The starting design is a 70-residue minibinder set against a helix and an adjoining strand of 4a-hydroxytetrahydrobiopterin dehydratase from Plasmodium. All structures and binding outcomes here are computer predictions, not measurements.

Target sequence: MIIFDKNKINTLIPLWNYKIKENCYNYIERKIIFPSFSQAWKFMNEISEHNEKINHHCKYINDYNKVKIKIYTHTLKDITEKDIKLANIIDDTLKNYDHEIKKEKTINK

Starting design: ERIERLRREILDFFRRNLPPDISVRIVDARRRGDRYLAELIIGGRRLLNLLRKERRDGEVLFIIEVYPPD

In silico complex, binder last:
Amino acid sequence: MIIFDKNKINTLIPLWNYKIKENCYNYIERKIIFPSFSQAWKFMNEISEHNEKINHHCKYINDYNKVKIKIYTHTLKDITEKDIKLANIIDDTLKNYDHEIKKEKTINK
Amino acid sequence: ERIERLRREILDFFRRNLPPDISVRIVDARRRGDRYLAELIIGGRRLLNLLRKERRDGEVLFIIEVYPPD
């Protein structure tokens, strides 16, 4: 099983952020702002169908028109090829939605 | 902390903010600490949700963690 590190994730899925939850797991995260709550939920419902089809799930955190998506492989507590595949499906699906991309700022000089 | 008021608040939030052709139904809801664990059917899909109620500008909103059902 291949584990993906930060550099590889930045290359393969540049709209996603590599994150570490210390003493727990590593994961990828994407934050999205939709024009409305309705669009945010339409999107989450659409991705849920893909979750079922590929038998790989993610966590959605919804704050009205904002959605944060967290993906990792629970059995390994890390990021695998399954997580990359789902991230690509999400990125492709988002092409059909009007949205803002919110990526965390890096404030290092 | 009445369960029926909780159900009504959750339903009102979704119905107010979703198109009327998207159905919303609550299968079960219960308190879990400072949050509420709710099994919802939205647009025909069953979802397990962990909800935290917030007030913003006098409006009731929910911060929602969505999980696949078992």

The binder's fourth strand pairs with the target's strand, its Ile64 and Val66 making backbone hydrogen bonds to target Asn62 and Tyr60. Binder Phe13, Phe14, Asn17 and Leu18 gather around target Phe37, while binder Phe14, Ile42, Leu47 and Val66 lie against target Trp41. Ile64 touches both rings. Salt bridges join binder Arg56 to target Asp63 and binder Glu65 to target Lys59.

## Candidate 1

With Phe14 to Ile, Pro19 to Gln and Arg56 to Lys in the binder, predicted affinity falls sharply. No reliable bound arrangement emerges. Phe14 normally rests against target Phe37 and Trp41, so losing its ring is a plausible cause, but the salt-bridging Arg56 changes too.

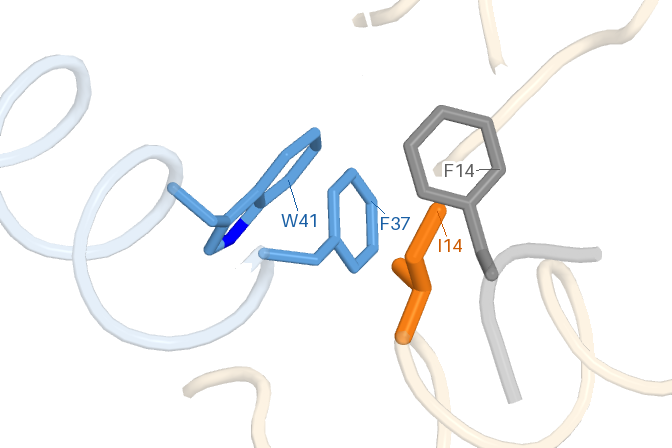
Phe14 to Ile beside target Phe37 and Trp41, with the old side chain gray, the new one orange and target residues blue. Dashes in these pictures mark polar contacts in a single prediction; the description keeps to bonds found in a majority of the models.

## Candidate 2

Changing Phe13 to Gln and Asn17 to Phe makes predicted affinity fall. Both new side chains touch target Phe37, but target Tyr64 loses its contact with position 13 and its hydrogen bond with position 17. Binder Ile64 also slips off Phe37. The original order of ring and amide seems to suit this patch better.

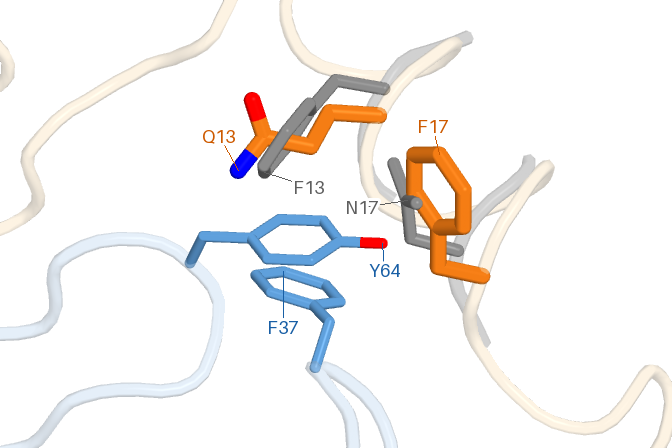
Asn17 to Phe and Phe13 to Gln, with target Phe37 and Tyr64.

## Candidate 3

The substitutions are Phe13 to Trp, Pro19 to Asn and Ile64 to Val, and predicted affinity falls steeply. The binder cannot be placed with confidence. Two side chains bordering target Phe37 change size, one growing and one shrinking, and either could spoil the fit.

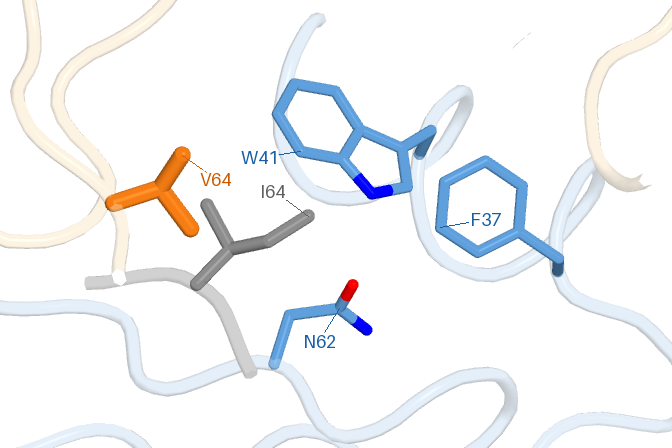
Ile64 to Val, overlaid on the earlier design's pose, with target Phe37, Trp41 and Asn62.

## Candidate 4

After Val66 to Met and Asp70 to Gln, predicted affinity rises. Met66 keeps valine's backbone hydrogen bond and its contacts with target Trp41 and Tyr60, and its longer, flexible side chain also reaches target Met44. That added nonpolar contact is the likelier cause, since position 70 has no lasting contact before or after. Both substitutions carry forward.

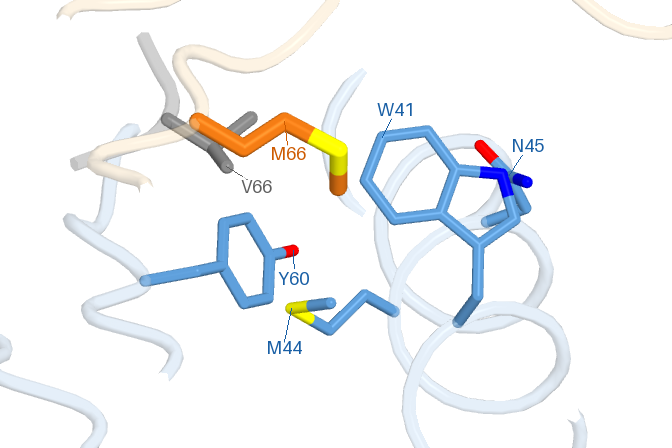
Val66 to Met among target Trp41, Met44, Asn45 and Tyr60.

## Candidate 5

This candidate combines Phe14 to Arg, Arg45 to Gly, Ile64 to Glu and Glu65 to Ile. Predicted affinity falls far below that of the best design so far, and no dependable complex is found. Charges at 14 and 64 are probably costly to bury against target Phe37 and Trp41. Glycine also removes the side chain at 45, a position that hydrogen-bonds to target Ser48.

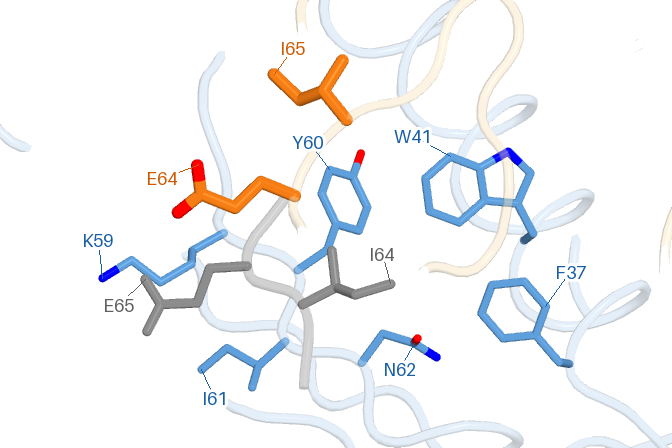
Ile64 to Glu and Glu65 to Ile, overlaid on the earlier pose, with target Phe37, Trp41 and Lys59 through Asn62.

## Candidate 6

Leu47 to Val and Arg55 to Ile leave predicted affinity about level. The shorter valine only grazes target Trp41, where leucine sits firmly, and neither residue at 55 engages the target. Close contact from position 47 appears dispensable here. The pair is not kept.

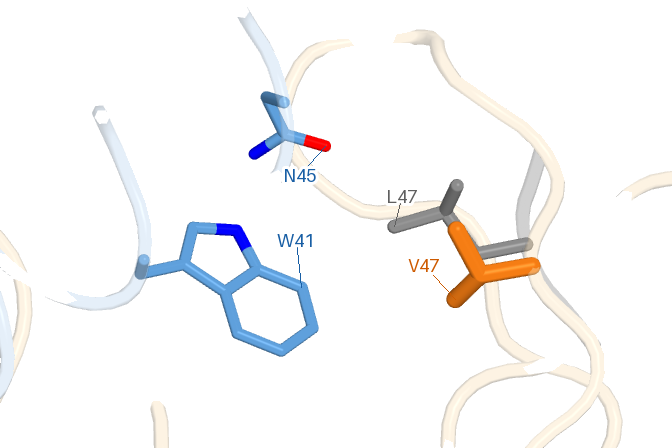
Leu47 to Val near target Trp41 and Asn45.

## Candidate 7

With Asn49 to Leu and Leu61 to Asn, predicted affinity rises. Leu49 settles against target Trp41, which the asparagine only brushes, and Asn61 gives a previously idle position a hydrogen bond to target Asp63. Either match could help. Together they apparently outweigh binder Ile64 leaving Trp41 and binder Glu54 approaching the similarly charged Asp63. This becomes the best design so far.

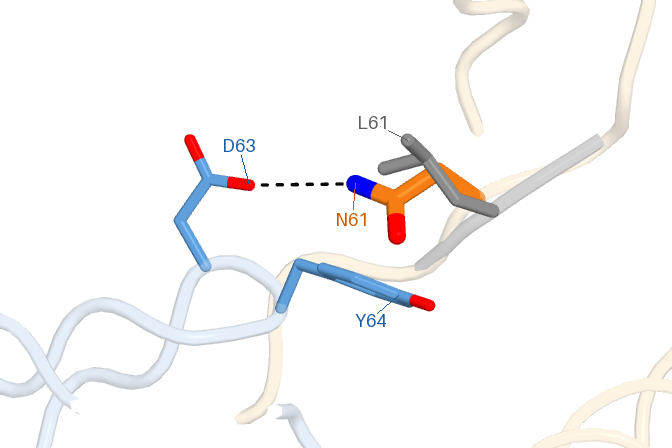
Leu61 to Asn beside target Asp63 and Tyr64.

## Candidate 8

Phe14 to Ala comes with Arg56 to Lys, and predicted affinity falls a long way. There is no trustworthy pose to inspect. Alanine's methyl group is unlikely to span target Phe37 and Trp41 as the ring does. However, candidate 1 shares Lys56, so a disturbed salt bridge to target Asp63 could contribute to both losses.

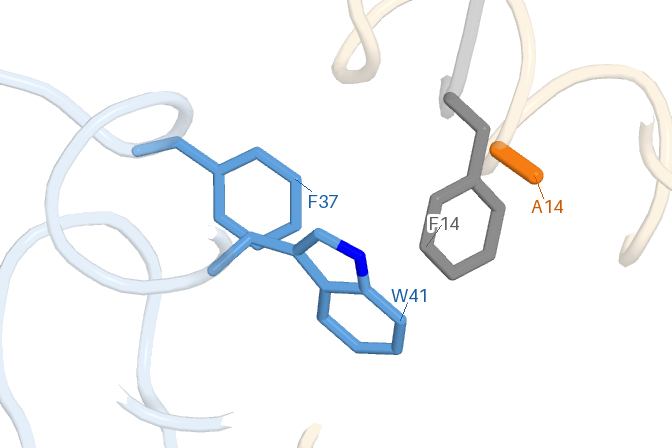
Phe14 to Ala, with target Phe37 and Trp41.

## Candidate 9

Glu1 to Ser, Ile42 to Val and Leu47 to Val bring a rise in predicted affinity. Both valines maintain contact with target Trp41, and position 1 stays off the interface. Binder Arg45 trades a hydrogen bond to the backbone of target Asn45 for a salt bridge with target Glu49, perhaps because the smaller side chains let the sheet settle differently. All three substitutions are kept.

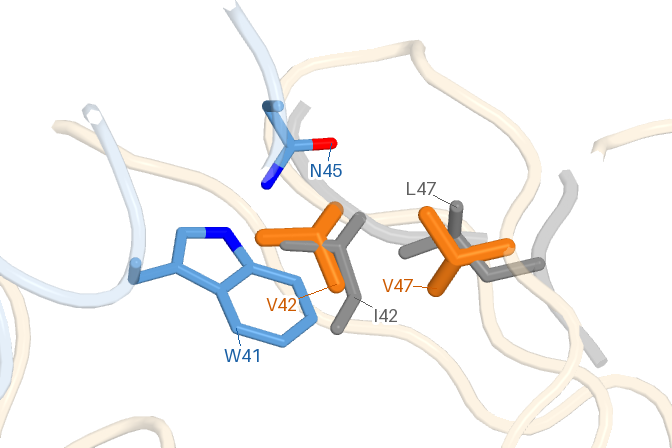
Leu47 to Val and Ile42 to Val near target Trp41 and Asn45.

## Candidate 10

With Glu4 to Pro and Asp12 to Asn, predicted affinity hardly moves. Neither position in the first helix holds a contact with the target, before or after. Proline usually disrupts helices but may be tolerated this near the start of one. Neither change is adopted.

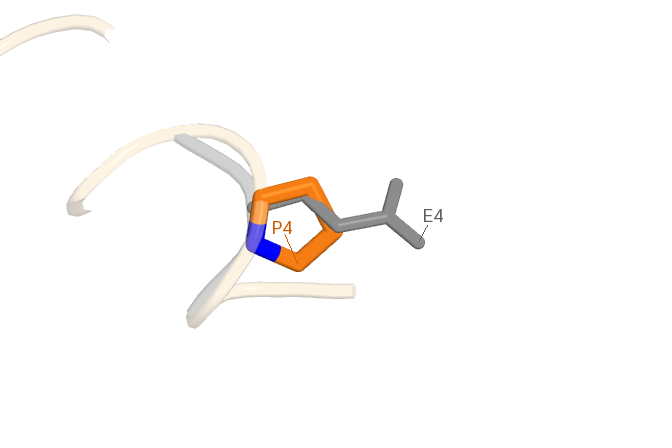
Glu4 to Pro, with no target residue near enough to show.

## Candidate 11

Here the substitutions are Val42 to Ile, Ile63 to His and Ile64 to Lys. Predicted affinity falls heavily. Position 42 still meets target Trp41, while position 63 shifts from target Asp63 to Ile61. Lys64 preserves the strand pairing and adds a hydrogen bond to target Asn62, but brings a charge beside target Phe37, a possible penalty. Binder Asn17, Leu18 and Pro69 also lose contacts, suggesting a wider disturbance.

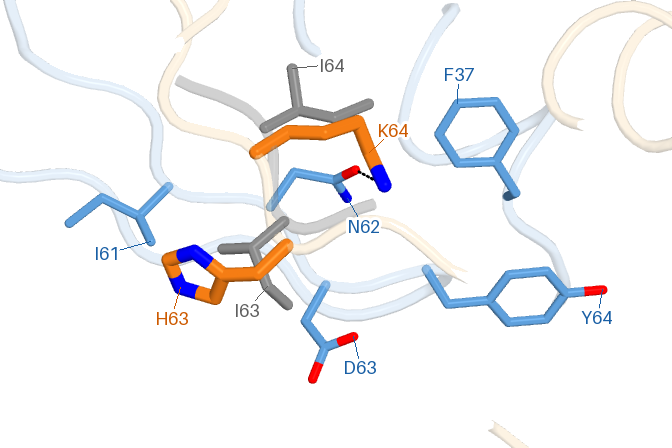
Ile64 to Lys and Ile63 to His, with target Phe37 and Ile61 through Tyr64.

## Candidate 12

Ile64 to Trp and Glu65 to Tyr produce a large fall in predicted affinity. Trp64 keeps the backbone hydrogen bond but lies against target Asn62 instead of Phe37, perhaps being too bulky for isoleucine's place. Tyr65 touches target Lys59 and Ile61 but cannot reproduce glutamate's salt bridge to the lysine.

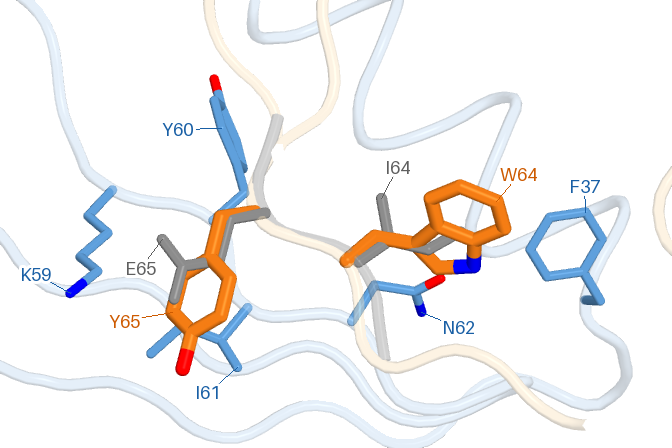
Ile64 to Trp and Glu65 to Tyr, with target Phe37 and Lys59 through Asn62.

## Candidate 13

This candidate carries Arg8 to Gln, Ala29 to Leu, Leu40 to Met and Tyr67 to Leu, and predicted affinity rises. None of these positions steadily touches the target, so their own contacts do not explain the gain. Binder Glu65 picks up contact with target Ile61, and binder Met66 with target Trp41, possibly through an adjustment within the fold. All four pass into the best design so far.

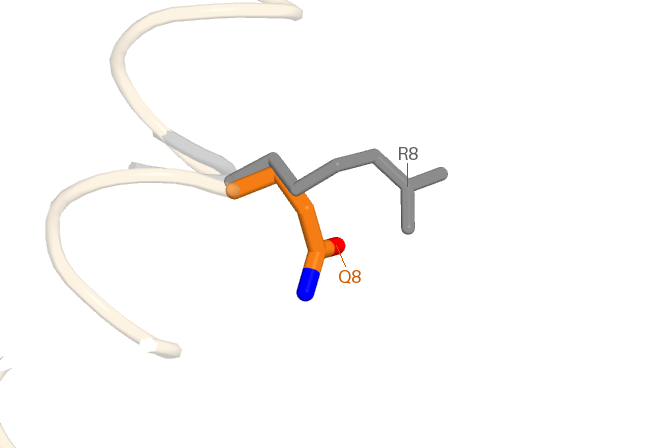
Arg8 to Gln, with no target residue within drawing range.

## Candidate 14

After Leu6 to Val, Ile26 to Val and Asn61 to Val, predicted affinity is essentially unchanged. Positions 6 and 26 lie outside the interface. Val61 gives up the hydrogen bond to target Asp63, but binder Glu54 no longer crowds that negative charge, and the effects may cancel. The candidate is set aside.

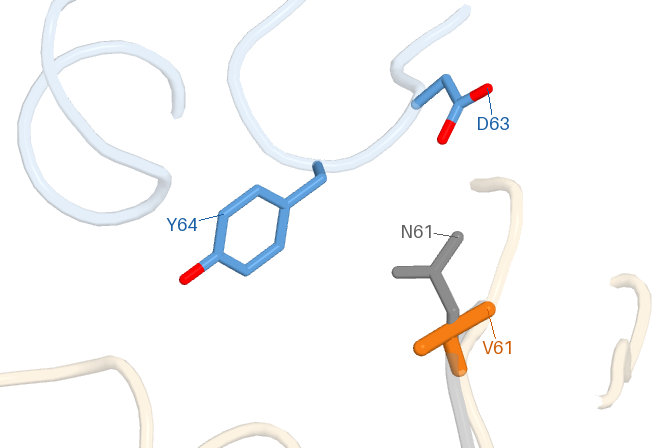
Asn61 to Val beside target Asp63 and Tyr64.

## Candidate 15

Leu18 to Ile, Pro19 to Gln, Asn61 to Ile and Glu65 to Tyr come together, and predicted affinity holds roughly steady. Ile18 retains target Phe37 and Trp41, though positions 18 and 19 both let go of target Ser38. Ile61 repeats the trade seen with valine. Tyr65 keeps target Ile61 but loses Lys59, and its tolerance here points to Trp64 as the likelier problem in candidate 12. Nothing carries forward.

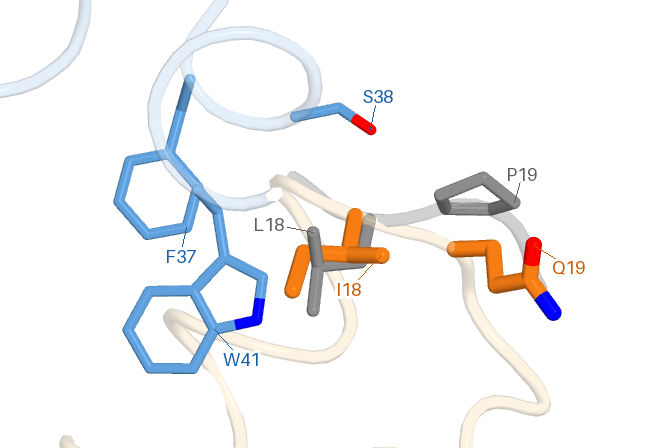
Leu18 to Ile and Pro19 to Gln, with target Phe37, Ser38 and Trp41.

## Candidate 16

With Phe62 to Val, Ile64 to Val, Glu65 to Asp and Met66 to His, predicted affinity falls sharply. Val64 no longer reaches target Phe37, and the shorter Asp65 only skims the target strand. His66 keeps methionine's partners but is more polar, which may suit them poorly. Position 62 remains marginal, while binder Arg45 and Asn61 lose hydrogen bonds. No single cause can be separated out.

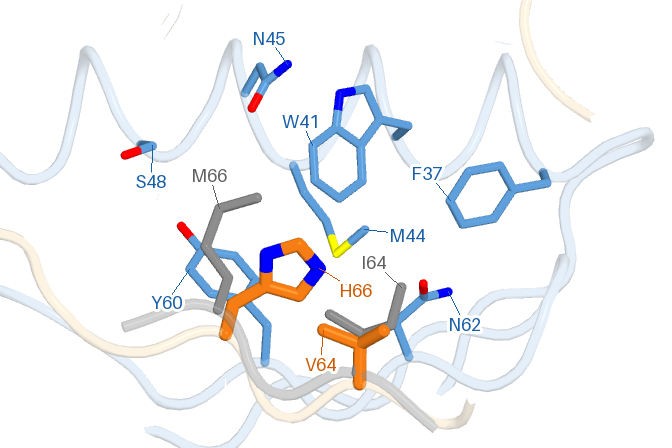
Met66 to His and Ile64 to Val, with target residues including Phe37, Trp41, Met44, Tyr60 and Asn62.

## The resulting design

Candidate 13 is the best overall, with predicted affinity far above the start. It accumulates the substitutions of candidates 4, 7, 9 and 13.

Final design: SRIERLRQEILDFFRRNLPPDISVRIVDLRRRGDRYLAEMIVGGRRVLLLLRKERRDGEVNFIIEMLPPQ

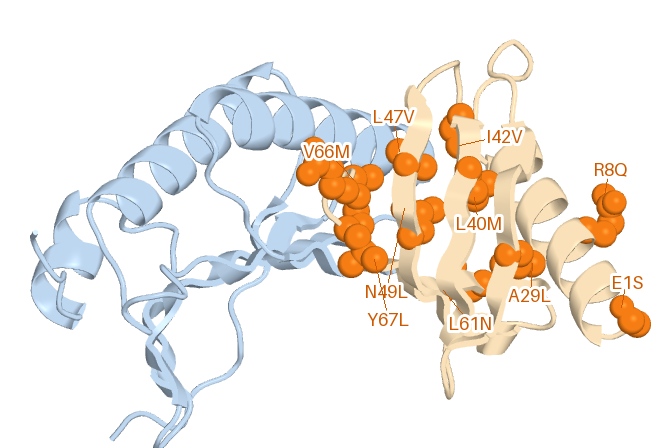
The final complex, with the target pale blue, the binder pale orange and side chains that differ from the start as orange spheres.

The predictions favor a binder that pairs a strand with target Tyr60 and Asn62 and covers target Phe37 and Trp41 with nonpolar side chains. On the binder, that means phenylalanines at 13 and 14, aliphatic residues at 18, 42, 47 and 49, isoleucine at 64, and a methionine at 66 that reaches target Met44. Around this core, the favored design has polar partners: Asn17 for target Tyr64, Arg45 for target Glu49, and Arg56 and Asn61 for target Asp63. Binder positions 61 and 65 appear to accept some variety.

The changes to avoid are those that shrink or charge binder positions 14 and 64, or add bulk at 64. Every candidate altering either position loses heavily in predicted affinity, although each carries other substitutions as well.